Substitutions in an antibody Fv designed against MsrA

The target is peptide methionine sulfoxide reductase MsrA: MSSTTQVATFGGGCFWCIDAAFRRVNGVLNVSSGYTGGNTDTPTYKSVCSGTSGHAEVVQIEFDDTIISFEVLLAMFFTLHDATQLNRQGNDIGTQYRSVVYYHNQTQLTLTNAVIAQLQNQVSEPIVTEVSPATTFYPAEHYHQDYYNENPEQGYCSILIAPKLHKFETEFSEFLSE

The starting Fv, with each chain numbered sequentially, is: VH: QVQLQESGPGLVKPSETLSLTCTVSGFSMSNSWLHWVRQAPGKGLEWLGVIFGNGKTKYNTPFTSRLTISVDTSKNQFSLKLSSVTAADTAVYYCARDLGISAYHWGQGTLVTVSS VL: EIVLTQSPDFQSVTPKEKVTITCRASQSVDVLLHWYQQKPDQSPKLLIKHASILESGIPSRFSGSGSGTDFTLTINSLEAEDAATYYCQQYNKYPYTFGQGTKLEIK

This is the structural model for those sequences.
């Protein structure tokens, strides 16, 4: 069956930035911030931030693969974070902030591994991104959804996220809705 | 929209250096992999090499001693220099852009003839 | 380096026929293979990416299949405009390599 809608799941630090970036992409139909990959069934922001649940902060993306491809979403993902930082992203330290791709099919696995191999040519440190089969996705609390756009003046958003989004918008302008 | 356009001399003398420039628009060079591919008249496609966003290069084995690919981000250009050319280097030269492992966006190609 | 061998090198074809072109890799390239169409005096045009995914804007009569070492490009119900040379390309390992090409002509 030729499906126009696919799902991608990425984690790379705090999900607010990745959430905001992918909402700007033409062909992205839905973005949901949440938790996955851990051992608990009712994760909350607080329980995930303890670092003991095994869950990563992730964004789950529904996209039209006739408009935007998974490999372009991967390129965007790896631009939005430093994939050489084990179990952290900048000052956000903990396994919940790990670089991770949860693949939904064999093609996504193959493409993710190929992109990582190529990106390793560009950096001296090992890329530490986890590549694992998708598992149950738990949507984050409603106030986390679209957080950046609702709170652009908040300190973390204005100091850390806004510069990343500006760079993202410049580098990927050909793929953005606005 | 993504555009790539090759430019340079159409005629190069044997033993000299072939020098081509690709002018780009519609995408960021810093996140792109930038390729040169050529095609001798009546022959197939031959991949020459790539330059990554960090300036590293990979060249096809026969060309490692003669080929240089470089980027000038301030001019939105990347270039090819092929030294010590012979008639065997007569070809249409294409520049191309790849984003991750996505498909190439190709320039129109430019014919370079190596002749005295 | 990974050698891609296409078959046939040349085929004279009749409109509305089904056409099959094969590409065999000297070692596995998984699904990291593209198919291109090239018409005279034009740059290559991407048809099929990642072995089997139809590029946007390409007619549905084109399809690709295979993984590992054996790949197929199929044209169901050939049209006159499909007369061209077809190339496979692998991007699994550097150097990237192309097949030698398959030229289709209308009979």

All structures and effects on binding reported here come from computation, not experiment.

In step 1, light K93E gives a predicted affinity that is essentially conserved. Neither side chain at this CDR-L3 position keeps contact with the target, which may explain why charge reversal matters so little. The starting design remains the parent sequence, the best so far and the basis for the next step.

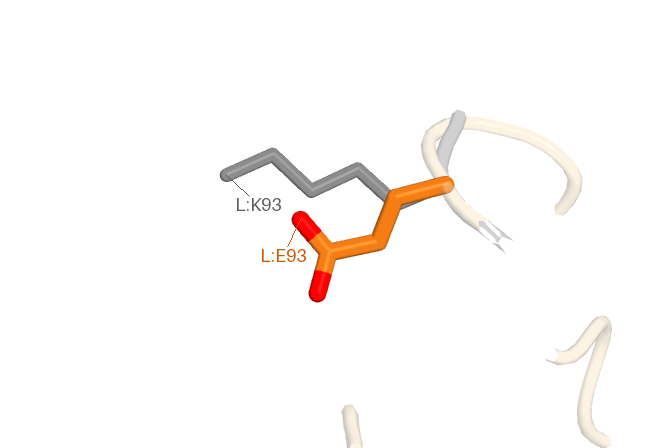
Light K93E, with the old binder laid onto the new pose, the old side chain gray and the new orange; target residues, blue in close-ups, are too distant to appear. Only one of the repeated predictions is pictured each time, with dashes for its possible hydrogen bonds; some don't hold up in repeat predictions, and the text doesn't count them.

Assuming the binder acquires heavy G53Q and I101K in step 2, the modelled complex is far less stable. In the parent sequence, heavy G53 makes no lasting contact, while I101 in CDR-H3 rests against target E71 and V115. Burying lysine near that valine could be costly, but the variant has no reliable pose and neither substitution is isolated. Both are dropped.

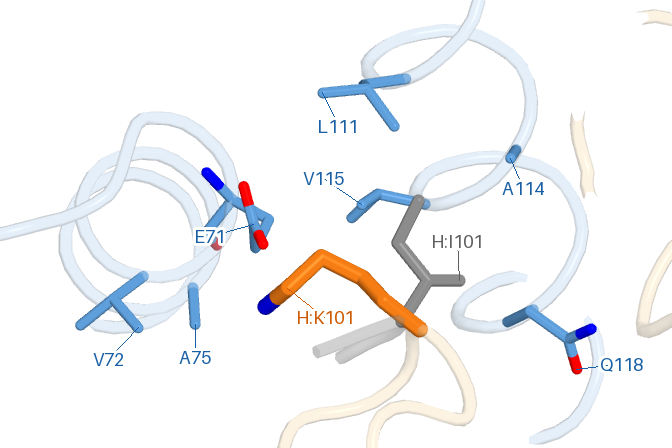
Heavy I101K, laid onto the earlier pose, with target E71, V72, A75, L111, A114, V115 and Q118.

For the step 3 variant, heavy G100I with light L32N, S52N and Y94F, we expect stronger binding than the parent sequence's. Heavy I100 in CDR-H3 reaches target V115 and L119, where glycine had no steady contact, plausibly burying nonpolar helix surface. In the light chain, F94 sits more closely against target N121 than tyrosine did, N32 largely gives up leucine's packing on target A114, and position 52 stays clear of the target. Elsewhere, heavy I101 and the light Y91 backbone engage target Q118, and heavy S102 meets target E71. The credit cannot be divided, and all four substitutions are carried forward.

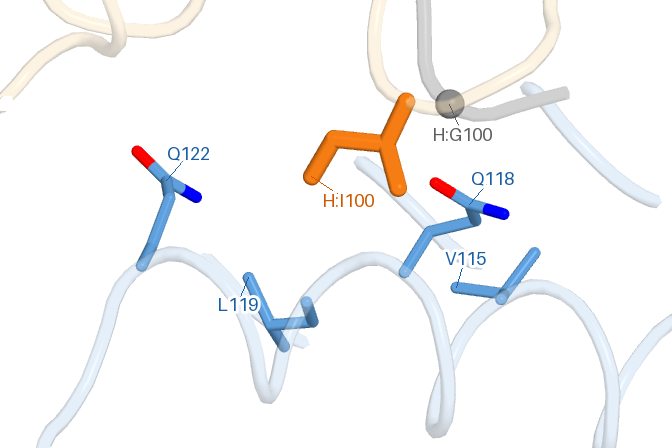
Heavy G100I with target V115, Q118, L119 and Q122.

If heavy G53S and light H50R are made, as in step 4, predicted binding is compromised. Heavy S53 gains hydrogen bonds to target Q122. Light R50 in CDR-L2 lies against target T110 and L111 but lacks histidine's hydrogen bond to target E71. The longer arginine may fit poorly, although this step cannot separate the two substitutions. Neither is kept.

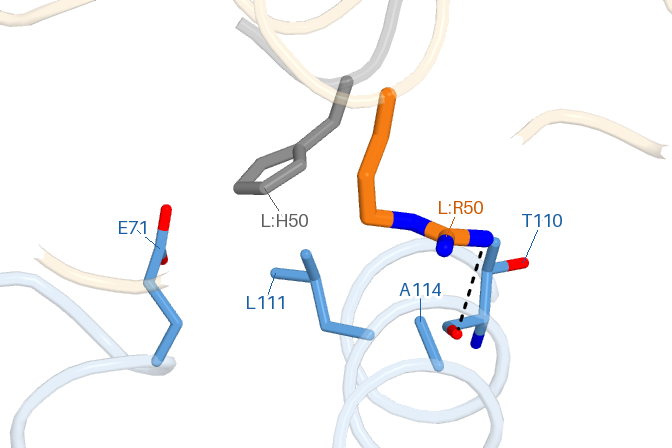
Light H50R with target E71, T110, L111 and A114.

Introduced in step 5, light V31Y improves the computed affinity. This CDR-L1 position packs against target T110 before and after, and the larger ring may cover it more fully. Light H50 shifts its hydrogen bond from target E71 to T110, and heavy W33 gains one to target Q122. The variant becomes the parent sequence.

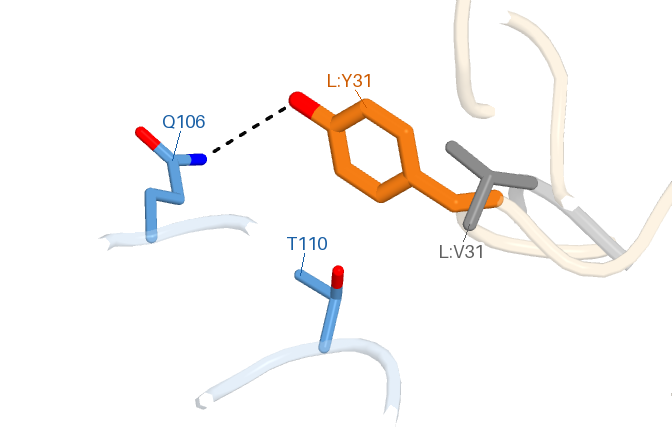
Light V31Y with target Q106 and T110.

With heavy K58F and R97Y in step 6, the complex is predicted to be far less stable. Heavy K58 only grazes target N121, whereas heavy R97 in CDR-H3 forms a salt bridge with target E174 that tyrosine cannot reproduce. Losing that charge pair is a plausible cause, but no dependable pose is available to check it. The pair is discarded.

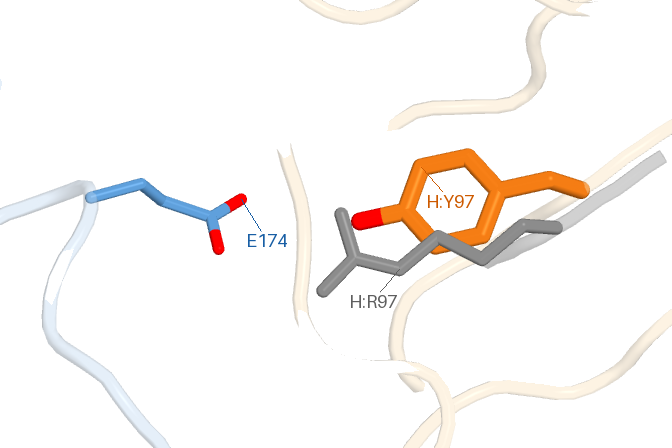
Heavy R97Y with target E174.

For heavy A103Y with light D30G, Y31E and Y91L in step 7, we expect much weaker binding. Light E31 retains little of tyrosine's packing on target T110, and heavy Y103 loses alanine's marginal contact with target F175. Light L91 keeps the backbone hydrogen bond to target Q118, and light position 30 remains out of contact. Elsewhere, packing is redistributed and heavy N54 loses its hydrogen bond to the target Q122 backbone. No single cause can be assigned, and the parent sequence stands.

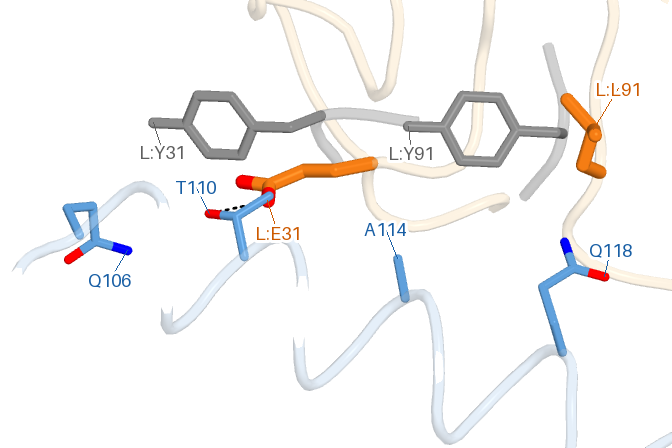
Light Y91L and Y31E with target Q106, T110, A114 and Q118.

If heavy F52Y and L99K are made with light Y31W and S56D, as in step 8, modelled binding is severely compromised. In the parent sequence, heavy L99 in CDR-H3 sits among target A75, F172 and F175, a nonpolar patch likely to disfavor lysine. The other substitutions may also contribute, since heavy F52 rests on target N121 and Q122, light Y31 meets target T110, and light S56 brushes target T66. The variant cannot be placed reliably and is not retained.

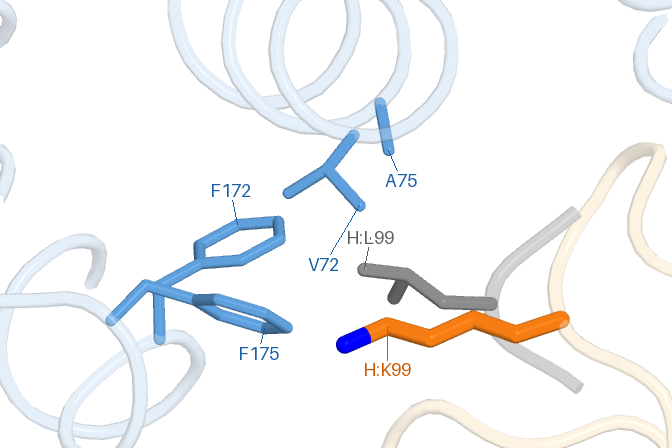
Heavy L99K with target V72, A75, F172 and F175.

In step 9, the reversion light F94Y leaves predicted affinity about the same. This CDR-L3 residue trades packing on target N121 for a hydrogen bond to target Q118, while heavy W33 and N54 lose hydrogen bonds to target Q122. Either ring appears acceptable, suggesting that Y94F contributed little in step 3. The parent sequence keeps phenylalanine.

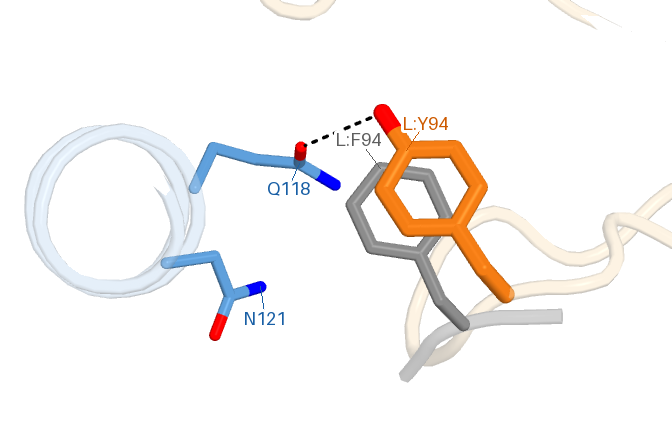
Light F94Y with target Q118 and N121.

Assuming the binder acquires heavy A103Q and light N92Y in step 10, the modelled complex is about as stable as before. Heavy Q103 packs against target V72 and F175, where alanine only skimmed F175, but heavy I101 loses contact with target A114. Light position 92 stays at the fringe of target Q118. The changes may offset one another, and neither substitution is adopted.

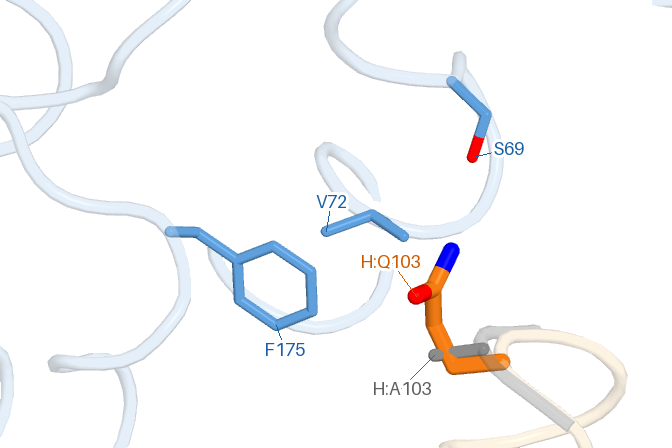
Heavy A103Q with target S69, V72 and F175.

For the step 11 variant, heavy D98S with light Y96W, we expect stronger binding. Light W96 in CDR-L3 hydrogen-bonds to target Q118 as tyrosine did, and its broader ring now packs against that residue too. Heavy N31, W33 and K58 gain packing on target F172, L119 and N121, respectively. Heavy position 98 has no steady contact in either form, though removing its charge could influence CDR-H3. Tryptophan offers the more direct explanation but is not tested alone. Both substitutions enter the parent sequence.

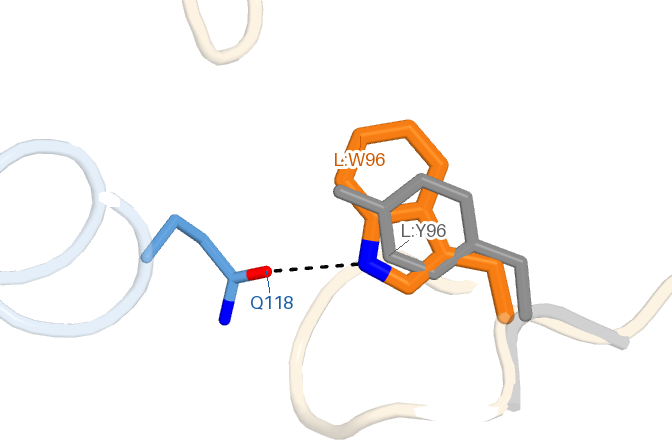
Light Y96W with target Q118.

If heavy N31H and R97H are made, as in step 12, predicted binding falls sharply. Heavy H31 in CDR-H1 still lies against target E171 and F172 but lacks asparagine's hydrogen bond to the E171 backbone. Heavy H97, shorter than arginine and mostly neutral, loses the salt bridge to target E174. Together with step 6, this suggests that the bridge matters, though neither step isolates it. The parent sequence is unchanged.

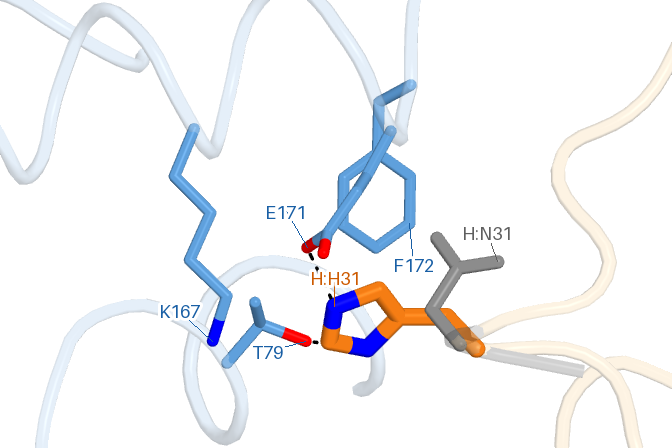
Heavy N31H with target T79, K167, E171 and F172.

Introduced alone in step 13, heavy G53S roughly conserves the computed affinity. A glancing contact between this CDR-H2 position and target Q122 becomes a backbone hydrogen bond, with no evident benefit, and serine is not kept. Its neutrality points to light H50R as the likelier liability in step 4, although the parent sequence has since changed.

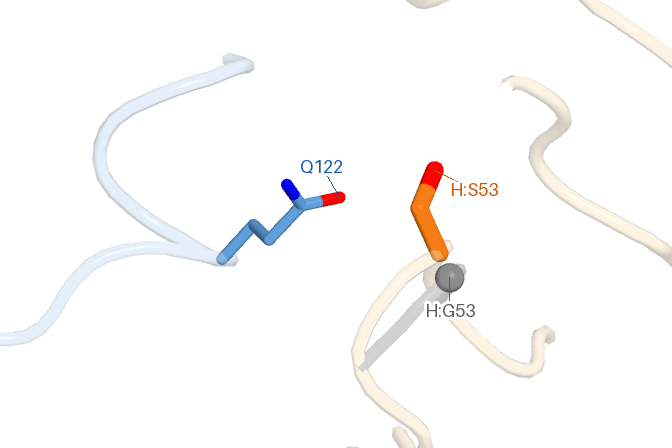
Heavy G53S with target Q122.

With heavy G26Q and S102G in step 14, the complex is predicted to be about equally stable. Heavy position 26 remains peripheral to target E174, and heavy G102 gives up most of serine's packing on target E71. That packing therefore seems dispensable. Neither substitution is carried forward.

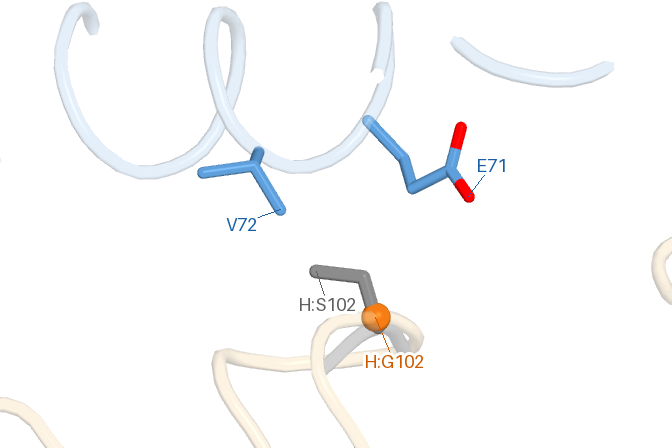
Heavy S102G with target E71 and V72.

For heavy S102G with light Y31Q in step 15, we expect binding on par with the parent sequence's. Glycine again loosens the contact with target E71, while light Q31 both packs against target T110 and hydrogen-bonds to it. A neutral side chain with more reach than valine may thus suffice, even without a ring. The parent sequence stays as it is.

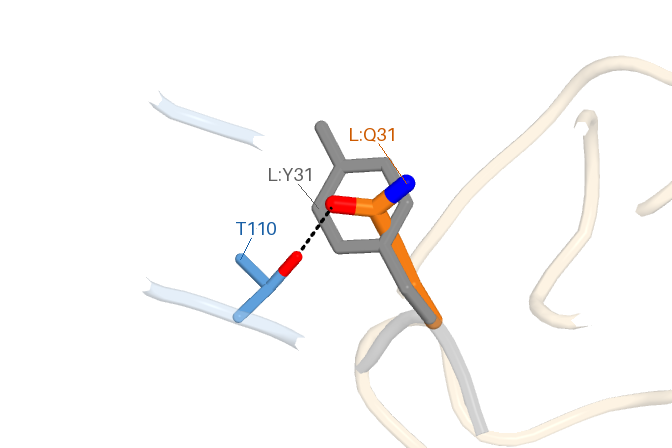
Light Y31Q with target T110.

If light N32L and W96L are made, as in step 16, modelled binding is greatly weakened. Light L32 restores packing on target A114, but light L96 loses both the packing and the hydrogen bond to target Q118. Heavy W33 also loses its packing on target L119 and hydrogen bond to Q122. The smaller side chain at light 96, which cannot donate a hydrogen bond, is the likelier cause, though it is not isolated. Both substitutions are dropped.

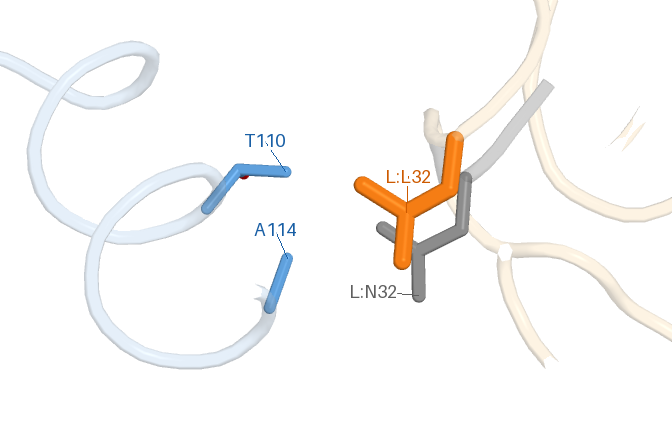
Light N32L with target T110 and A114.

The best design overall comes from step 11 and carries heavy D98S and G100I with light V31Y, L32N, S52N, Y94F and Y96W. It has a confidently modelled interface and is predicted to bind far better than the start.

Its sequence is: VH: QVQLQESGPGLVKPSETLSLTCTVSGFSMSNSWLHWVRQAPGKGLEWLGVIFGNGKTKYNTPFTSRLTISVDTSKNQFSLKLSSVTAADTAVYYCARSLIISAYHWGQGTLVTVSS VL: EIVLTQSPDFQSVTPKEKVTITCRASQSVDYNLHWYQQKPDQSPKLLIKHANILESGIPSRFSGSGSGTDFTLTINSLEAEDAATYYCQQYNKFPWTFGQGTKLEIK

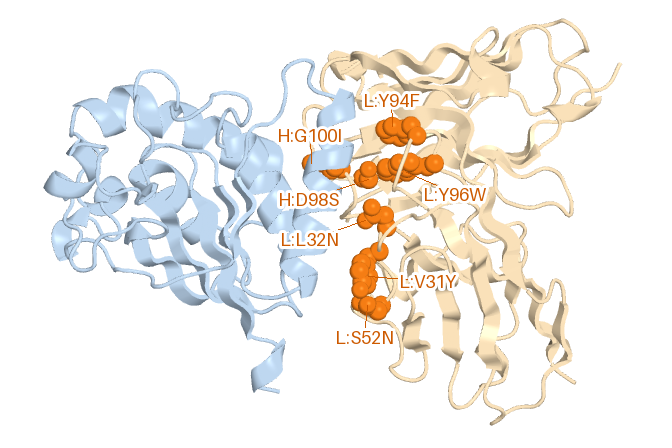
The final complex, with the target pale blue, the binder pale orange and side chains that differ from the start as orange spheres.

Against this target, the predictions favor nonpolar side chains at heavy 99 to 101, covering target A75, V115, L119, F172 and F175. They also favor an aromatic hydrogen-bond donor at light 96 against target Q118, with tryptophan in the best design, and tyrosine or glutamine at light 31 against target T110. Around this core, the favored design pairs heavy R97 with target E174 and light K49 with target E71. It also keeps heavy N31 on the target E171 backbone, heavy W33 and F52 at target Q122, and light H50 at target T110 and L111.

The predictions disfavor variants with lysine at heavy 99 or 101, tyrosine or histidine at heavy 97, arginine at light 50, glutamate at light 31 or leucine at light 96, although each inference rests on combined substitutions. Added contacts from serine at heavy 53 or glutamine at heavy 103 bring no clear predicted gain.